Interviewer: The starting design is a nanobody against a DNA polymerase beta domain protein region from Methanomicrobiaceae.

The target sequence: MYQMCRINIEESEGSFESLKLEIKRLAGKIRLRWNVERIILYGSVARGDYNEASDVDLLVVADFKERFHKRPGEIMEMTELPVEAICYTKEEFGEMLKRQNSFVCTILDEGILI

The nanobody sequence: DVQLVESGGGLVQAGGSLRLSCAASGFTVNVYEMYWGRQAPGKGREWVSEIGAGDDYTAYASSVKGRFTISRDNAKNTLYLQMNNLKPEDTALYYCAKLDEEGFALDVSWGQGTQVTVSS

Here is the predicted structure of the unmutated complex.
């Protein structure tokens, strides 16, 4: 349960700028930690139709050494945002592209590269 | 040209303290998100601390929270990391970094680093 990790939408003109700043701070920490090929923001935040219950959905392609299921936890510790991260190595991402995985293709079509 | 030059590293006994400095040129340090990171031999890089524009926000990795303090001196255009109660696992090359942005496109500029070695 992530009641303490909710997106703040109380001030419309200021809340989106605050969310953008927090996402930028997170992206900076991720880029400090790993050699990042790409970070893609997708889902409701990227579309601009998010609410307090929304996750911040990220696709991160980087030189991860950790096992797949362990990778998102380190990112979640870098931020108070309700992040849901999908983390691939360059090789894993390349395999998903070769197989034309529909999830990955949708993210590439609709996501914002950060 | 943006330049970041770290100094203040050295050899210190466990439990000791050091203050690292990051002298910045080519930009005003107060107006950017700034970071400290580190890399131990044979290990991946690790973010350590950040300070927001205008010094109104700081954050720390859980491994250093309560022991390290990030700050900056705008008159000297210099970022600092005060490190107290140092442990052998803090041994690493420490570097400061500046968040570069253009729209949502983000990257990080960093310096060459300063070595901190904590003996047990």
């Amino acid at each position: 349960m992530y009641q303490m990790c909710r997106i703040n939408i109380e001030e419309s003109e200021g809340s989106f700028e605050s969310l953008k700043l927090e996402i930028k701070r997170l992206a900076g920490k991720i880029r400090l930690r790993w050699n990042v090929e790409r970070i893609i923001l997708y889902g409701s935040v990227a579309r601009g139709d998010y609410n307090e219950a929304s996750d911040v959905d990220l696709l991160v392609v980087a030189d991860f050494k950790e096992r797949f299921h362990k990778r998102p936890g380190e990112i979640m510790e870098m931020t108070e945002l309700p992040v849901e991260a999908i983390c691939y190595t360059k090789e894993e991402f390349g395999e998903m592209l070769k197989r034309q995985n529909s999830f990955v293709c949708t993210i590439l079509d609709e996501g914002i590269l950060i | 040209d943006v330049q970041l030059v770290e100094s203040g590293g050295g050899l210190v006994q466990a439990g000791g303290s050091l203050r690292l400095s990051c002298a910045a040129s080519g930009f005003t340090v107060n107006v950017y998100e700034m970071y400290w990171g580190r890399q131990a031999p044979g290990k991946g890089r690790e973010w350590v601390s950040e300070i927001g524009a205008g010094d109104d926000y700081t954050a720390y990795a859980s491994s250093v929270k309560g022991r390290f303090t990030i700050s900056r001196d705008n008159a000297k255009n210099t970022l600092y990391l005060q490190m107290n109660n140092l442990k052998p696992e803090d041994t690493a090359l420490y570097y400061c970094a500046k968040l570069d942005e253009e729209g949502f496109a983000l990257d990080v500029s960093w310096g060459q680093g300063t070595q901190v070695t904590v003996s047990s």

How does it sit?

Designer: All structures and outcomes here are computed predictions, plausible but not confirmed by measurement. Numbering runs sequentially along each chain, with no antibody scheme.

The nanobody lies along a target helix rich in positive charge. Binder Glu33 in CDR1, Glu50 in CDR2 and Glu101 in CDR3 form salt bridges with target Arg25, Lys29 and Lys24, respectively. Binder Tyr35 and Trp47 rest against target Lys29 and Leu32, while framework Arg45 hydrogen-bonds to the backbone at the helix's end. Hydrophobic CDR3 residues cover more of the helix and reach target Ile112 and Ile114.

Interviewer: What does E101R do in CDR3?

Designer: Binder Glu101 lies against target Lys24 and pairs with its charge. The mutant ranks far below the starting design. No reliable pose emerges, probably because arginine replaces an attraction with two positive charges facing each other.

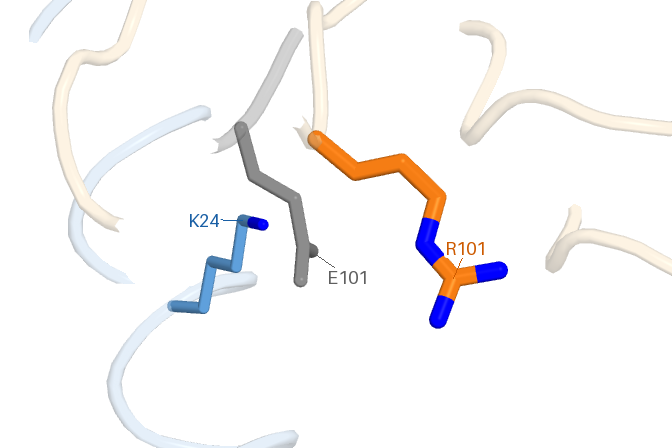
E101R beside target Lys24, with the old side chain in gray, the new one in orange and target residues in blue. These views use one predicted model apiece and draw its polar contacts as dashes; some don't hold up in repeat predictions, and the text doesn't count them.

Interviewer: And L99E, in the same loop?

Designer: Binder Leu99 also rests on target Lys24. Glutamate is expected to hurt badly, so leucine stays. The mutant's placement is uncertain. Lysine has a long hydrocarbon stem that suits leucine, and an acid here may be partly buried without reaching the charged tip.

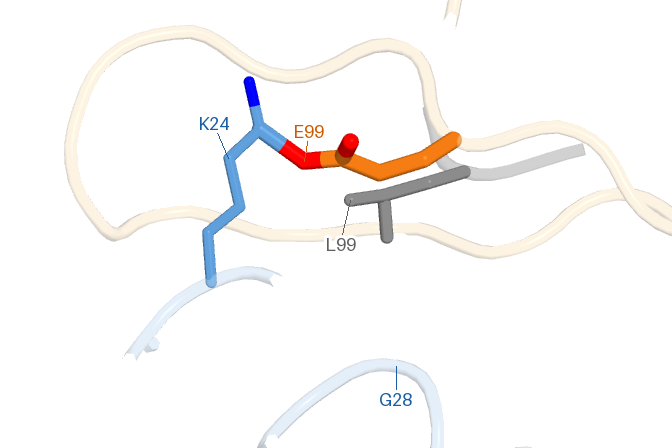
L99E with target Lys24 and Gly28.

Interviewer: What about G52P in CDR2?

Designer: Binder Gly52 only grazes target Arg25. With proline, the design scores far below the start and has no dependable pose. So slight a contact explains little, but proline restricts the backbone and adds bulk, either of which could distort CDR2.

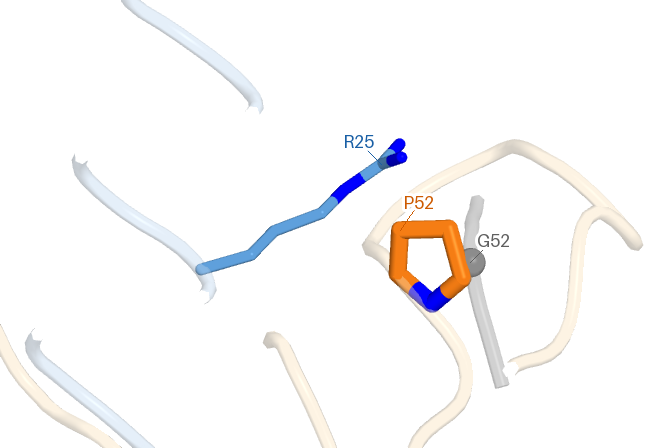
G52P near target Arg25.

Interviewer: How does E50F fare?

Designer: Binder Glu50 touches target Arg25 and Lys29, forming a salt bridge with the lysine. The mutation is computed to be strongly unfavorable. Its new contacts cannot be assigned, but a bulky, neutral ring has no way to supply that charge pairing.

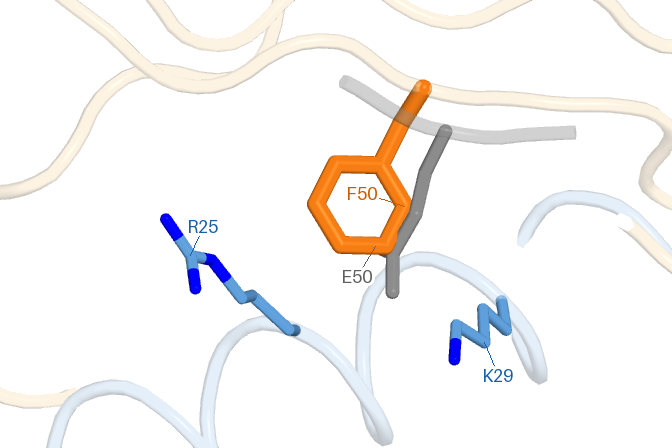
E50F with target Arg25 and Lys29.

Interviewer: Back at position 101, what happens with E101Q?

Designer: This swaps the acid paired with target Lys24 for an amide of similar size. It ranks far worse than the start, with no settled pose. Since glutamine keeps roughly the shape and can still hydrogen-bond, the negative charge itself seems to matter.

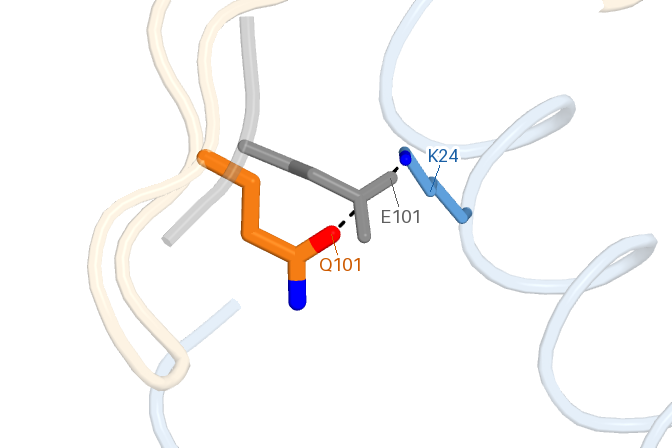
E101Q beside target Lys24.

Interviewer: And E50K?

Designer: Binder Glu50, the partner of target Lys29, becomes a lysine itself. That is expected to hurt greatly, and the start remains the best design so far. The mutant cannot be placed reliably. Beyond losing the salt bridge, it probably meets repulsion from target Arg25 and Lys29.

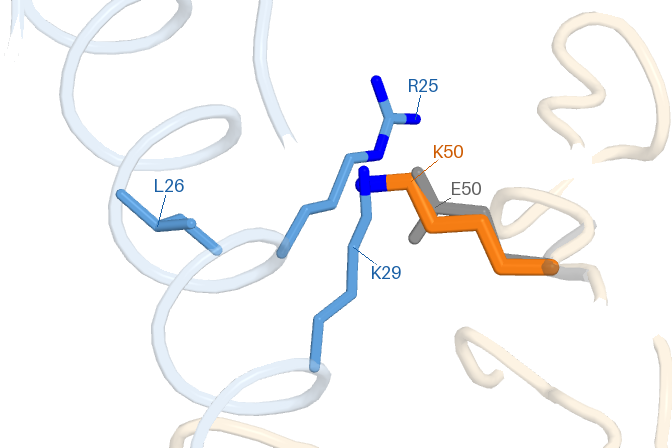
E50K laid onto the earlier design's pose, with target Arg25, Leu26 and Lys29.

Interviewer: What does D55S do, further along CDR2?

Designer: Binder Asp55 has no consistent contact with the target. The mutant ranks far higher and becomes the best design so far, so Ser55 is carried forward. The serine only brushes target Arg25, and binder Phe104 loses its packing against target Lys20 and Ile114. These contacts don't explain the gain, though serine might suit the loop's conformation better.

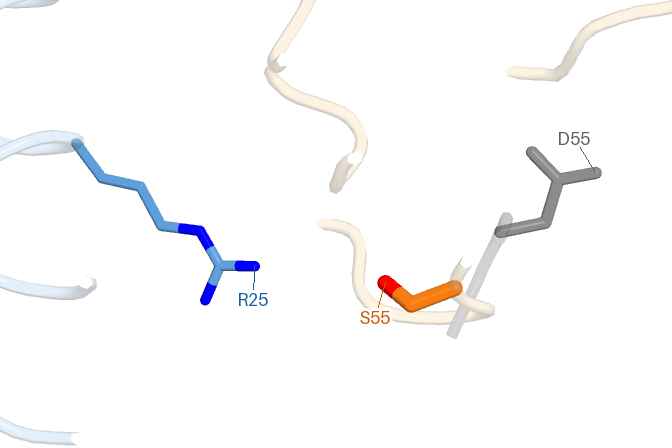
D55S near target Arg25.

Interviewer: With Ser55 in place, how does E50F compare?

Designer: Binder Glu50 still lies against target Arg25 and bridges to Lys29. Phenylalanine scores far below the best design so far, again without a trustworthy pose. Ser55 apparently cannot compensate for the missing charge pair.

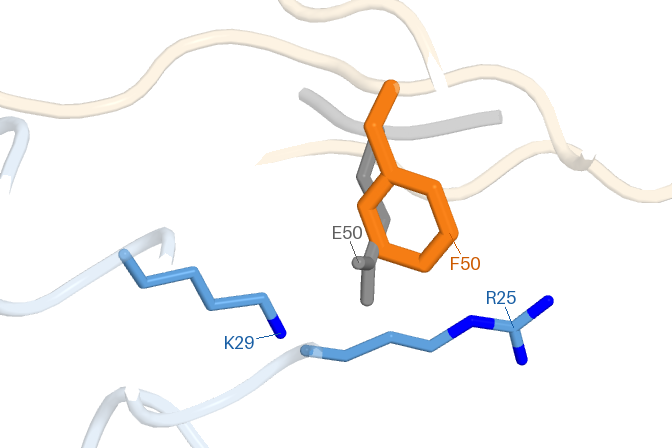
E50F shown with target Arg25 and Lys29.

Interviewer: What about E50W?

Designer: Tryptophan replaces that same partner of target Lys29, and it ranks far lower. No clear arrangement is predicted. The ring may crowd the site, but the simplest explanation shared with phenylalanine and lysine is loss of the acid.

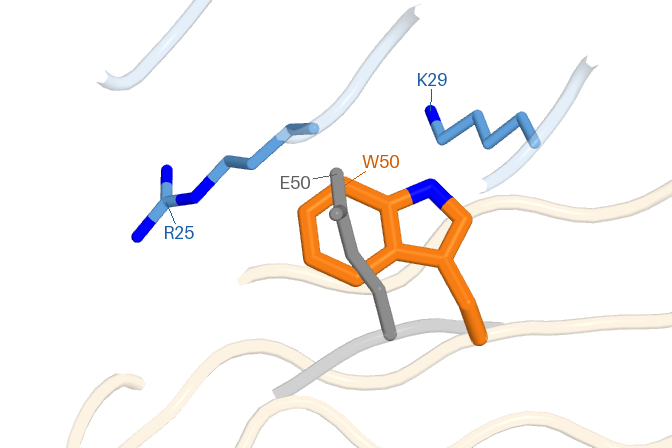
E50W with target Arg25 and Lys29.

Interviewer: How does Y57G turn out?

Designer: Binder Tyr57, in CDR2, leans on target Arg25. Glycine is computed to be very unfavorable and leaves the pose unresolved. An aromatic ring offers arginine a broad surface, and glycine probably gives up that support while loosening the loop.

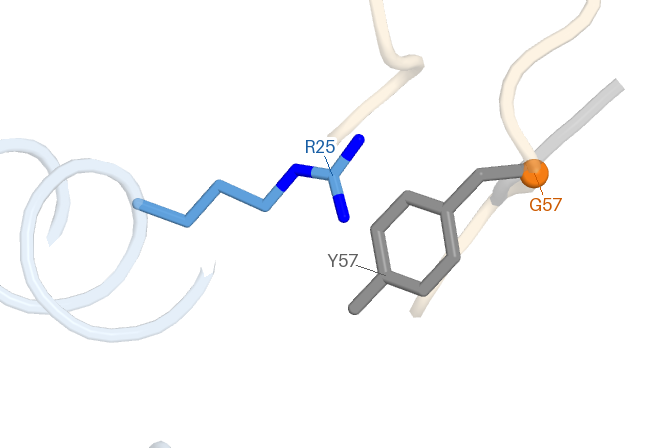
Y57G laid onto the earlier design's pose, with target Arg25.

Interviewer: What about V108I in CDR3?

Designer: In the best design so far, binder Val108 sits against target Arg31. Isoleucine ranks better and is kept alongside Ser55. It holds the Arg31 contact and also reaches target Leu32, so its extra carbon probably extends the hydrophobic fit along the helix.

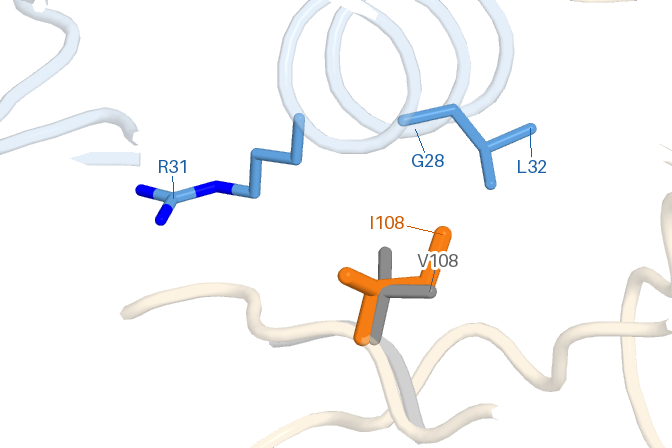
V108I with target Gly28, Arg31 and Leu32.

Interviewer: On that design, what does E101L do?

Designer: Binder Glu101 still has both packing and a salt bridge with target Lys24. Leucine ranks far worse, and its contacts are undetermined. It could in principle cover the lysine's stem but, like arginine and glutamine, lacks the negative charge this position appears to need.

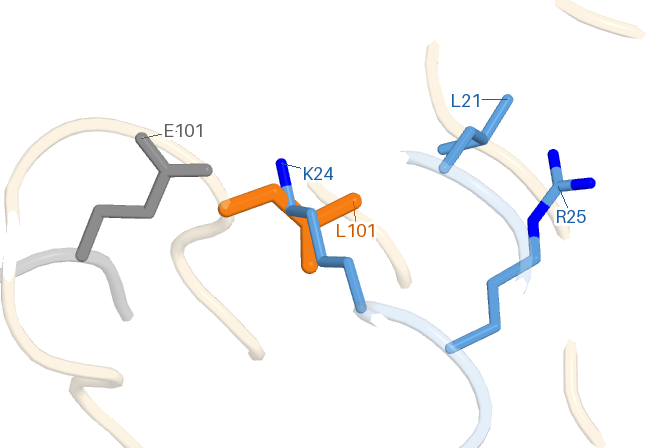
E101L laid onto the earlier design's pose, with target Leu21, Lys24 and Arg25.

Interviewer: And I108Q?

Designer: Binder Ile108 covers target Arg31 and Leu32. Glutamine is expected to hurt severely, so isoleucine stays. The mutant has no convincing pose. Valine and isoleucine are both nonpolar and branched near the backbone, and a flexible, polar side chain probably fits this patch poorly.

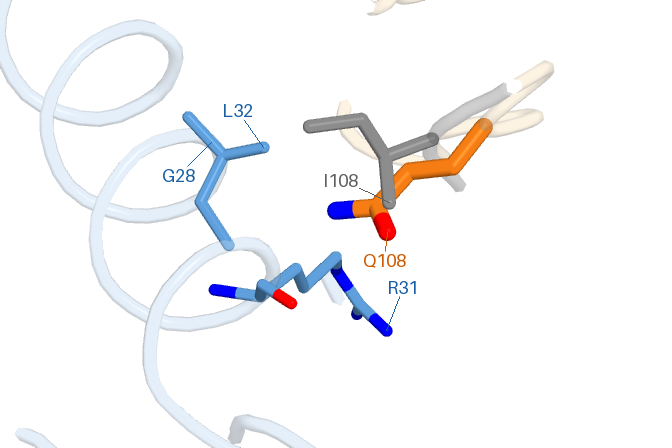
I108Q with target Gly28, Arg31 and Leu32.

Interviewer: What happens with F104L?

Designer: At this stage binder Phe104, in CDR3, only skims target Leu113 and Ile114. The mutant ranks about the same and is not carried forward. Leucine skims the same residues, which suggests that the ring contributes little here.

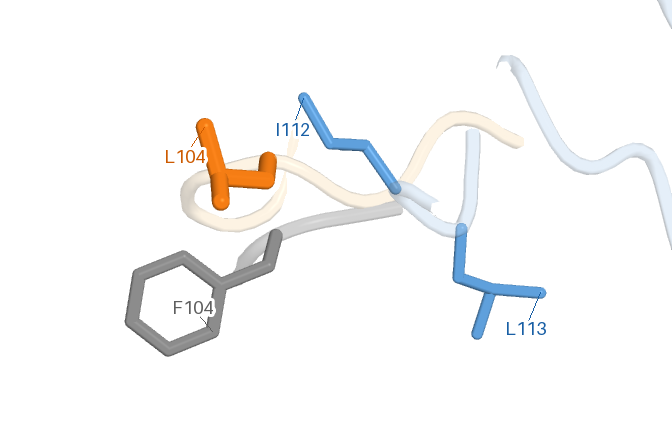
F104L with target Ile112 and Leu113.

Interviewer: How about Y57E?

Designer: This puts an acid where binder Tyr57 rests on target Arg25. It scores far below the best design so far. With no reliable pose, there is no evidence of a new salt bridge. Together with the glycine mutant, it suggests that this position needs the ring's surface, while binder Glu33 already answers the arginine's charge.

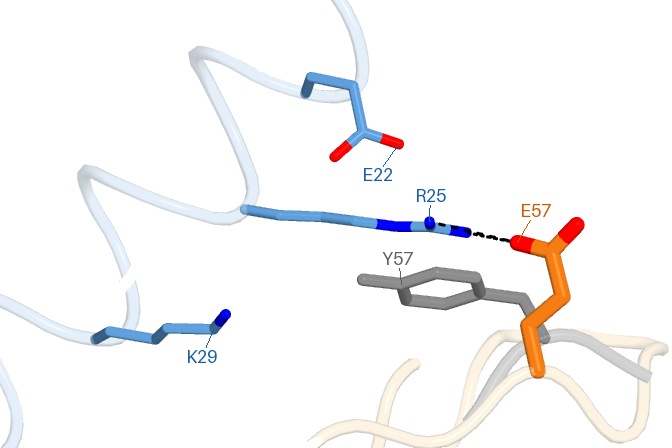
Y57E with target Glu22, Arg25 and Lys29.

Interviewer: What does L106V do?

Designer: Binder Leu106, in CDR3, contacts target Lys24 and Ile114, and its backbone hydrogen-bonds to target Arg31. Valine is expected to help, and it joins Ser55 and Ile108 in the best design so far. It keeps the Lys24 contact and the hydrogen bond, trading Ile114 for target Ala27.

Elsewhere, binder Gly103 gains a backbone hydrogen bond to target Lys24, binder Phe104 meets target Lys20 again, and binder Glu33 reaches target Leu21. The shorter side chain may let the loop settle closer to the helix.

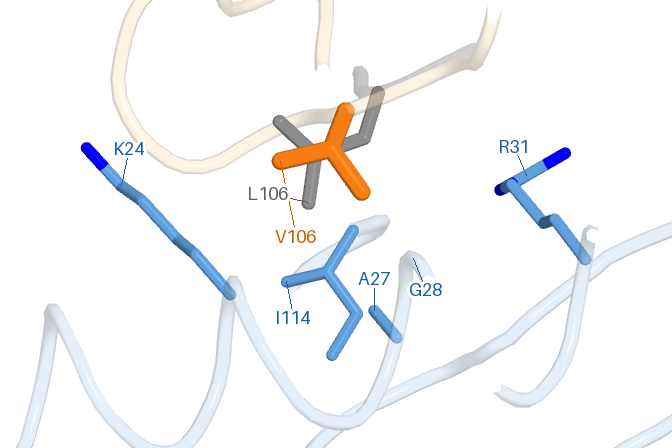
L106V with target Lys24, Ala27, Gly28, Arg31 and Ile114.

Interviewer: With Val106 present, what about F104M?

Designer: Binder Phe104 now nestles among target Lys20, Ile23, Lys24, Leu41 and Ile114. Methionine scores about level with it, so phenylalanine stays. The new side chain touches target Lys20, Lys24, Ile112 and Ile114, while binder Ala105 loses contact with Ile114. The exact packing here may matter little.

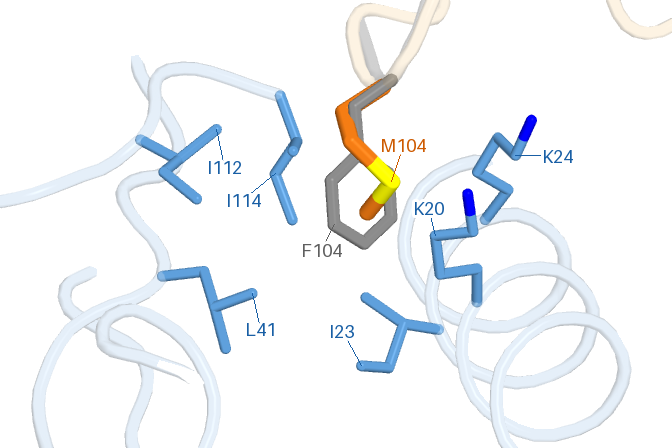
F104M with target Lys20, Ile23, Lys24, Leu41, Ile112 and Ile114.

Interviewer: How does E50F fare in this background?

Designer: Here binder Glu50 makes just its salt bridge to target Lys29. The mutation is computed to be strongly unfavorable, and the pose is again unclear. Because the glutamate no longer packs against target Arg25, this points further toward the charge pair as its main contribution.

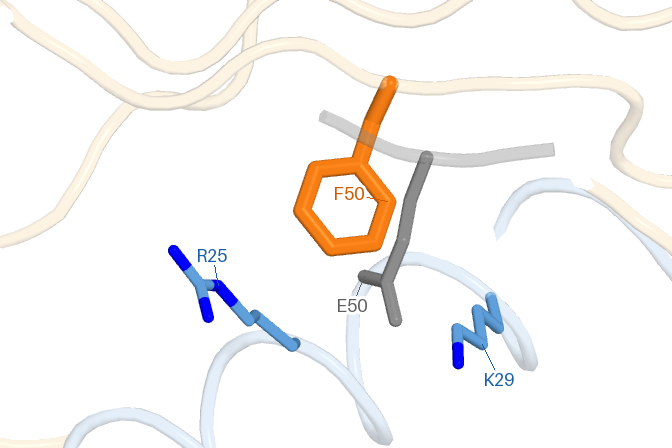
E50F beside target Arg25 and Lys29.

Interviewer: And F104S?

Designer: This removes the binder's ring from among target Lys20, Ile23, Lys24, Leu41 and Ile114. The ranking is essentially unchanged, and Phe104 is retained. Serine hydrogen-bonds to the backbone of target Leu113, while binder Gly103 loses its bond to target Lys24. The new bond may offset the losses, but with leucine and methionine also neutral, the position seems simply tolerant. A residue with many contacts can still be replaceable.

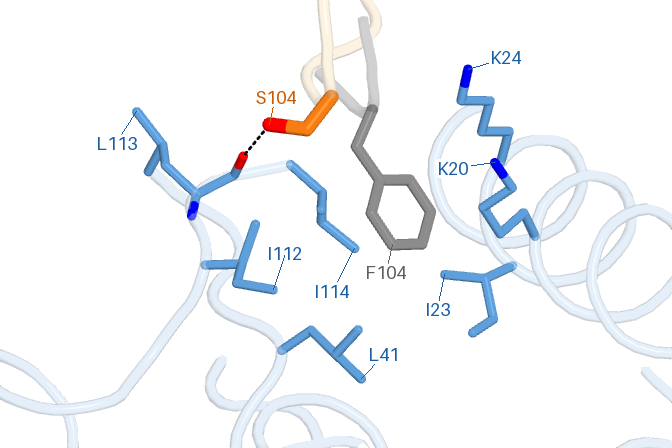
F104S with target Lys20, Ile23, Lys24, Leu41, Ile112, Leu113 and Ile114.

Interviewer: Which design ranks highest overall?

Designer: The one carrying D55S, V108I and L106V, which ranks far above the start and has a confidently predicted interface.

Its sequence: DVQLVESGGGLVQAGGSLRLSCAASGFTVNVYEMYWGRQAPGKGREWVSEIGAGSDYTAYASSVKGRFTISRDNAKNTLYLQMNNLKPEDTALYYCAKLDEEGFAVDISWGQGTQVTVSS

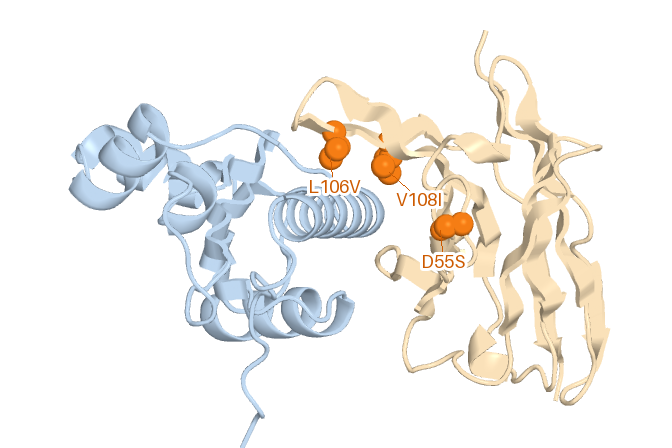
The whole final complex, with the target pale blue, the binder pale orange and side chains that differ from the start as orange spheres.

Interviewer: What does this target want from a binder?

Designer: The predictions favor precisely placed acids along the positive helix: binder Glu50 for target Lys29, and binder Glu101 for target Lys24. Around them they favor packing surfaces, with the binder's aromatic Tyr57 on target Arg25 and its nonpolar Leu99 on target Lys24. In CDR3, size matters in both directions: the smaller valine is preferred at binder position 106, near target Ala27, and the larger isoleucine at 108, against target Arg31 and Leu32. Serine is favored over aspartate at binder position 55 for unclear reasons, and position 104 accepts varied side chains.

Binder Glu33, Tyr35, Arg45 and Trp47 also line the modelled interface, as does Asp107, which pairs with target Arg31, but no mutant tests their importance.

The predictions argue against neutralizing or reversing the charge at binder positions 50 and 101, removing the ring at 57, or placing proline at 52 or glutamine at 108. They also disfavor adding acids merely because the target is positive: at 57 and 99, uncharged side chains that lie along its arginine and lysine rank far better than glutamate.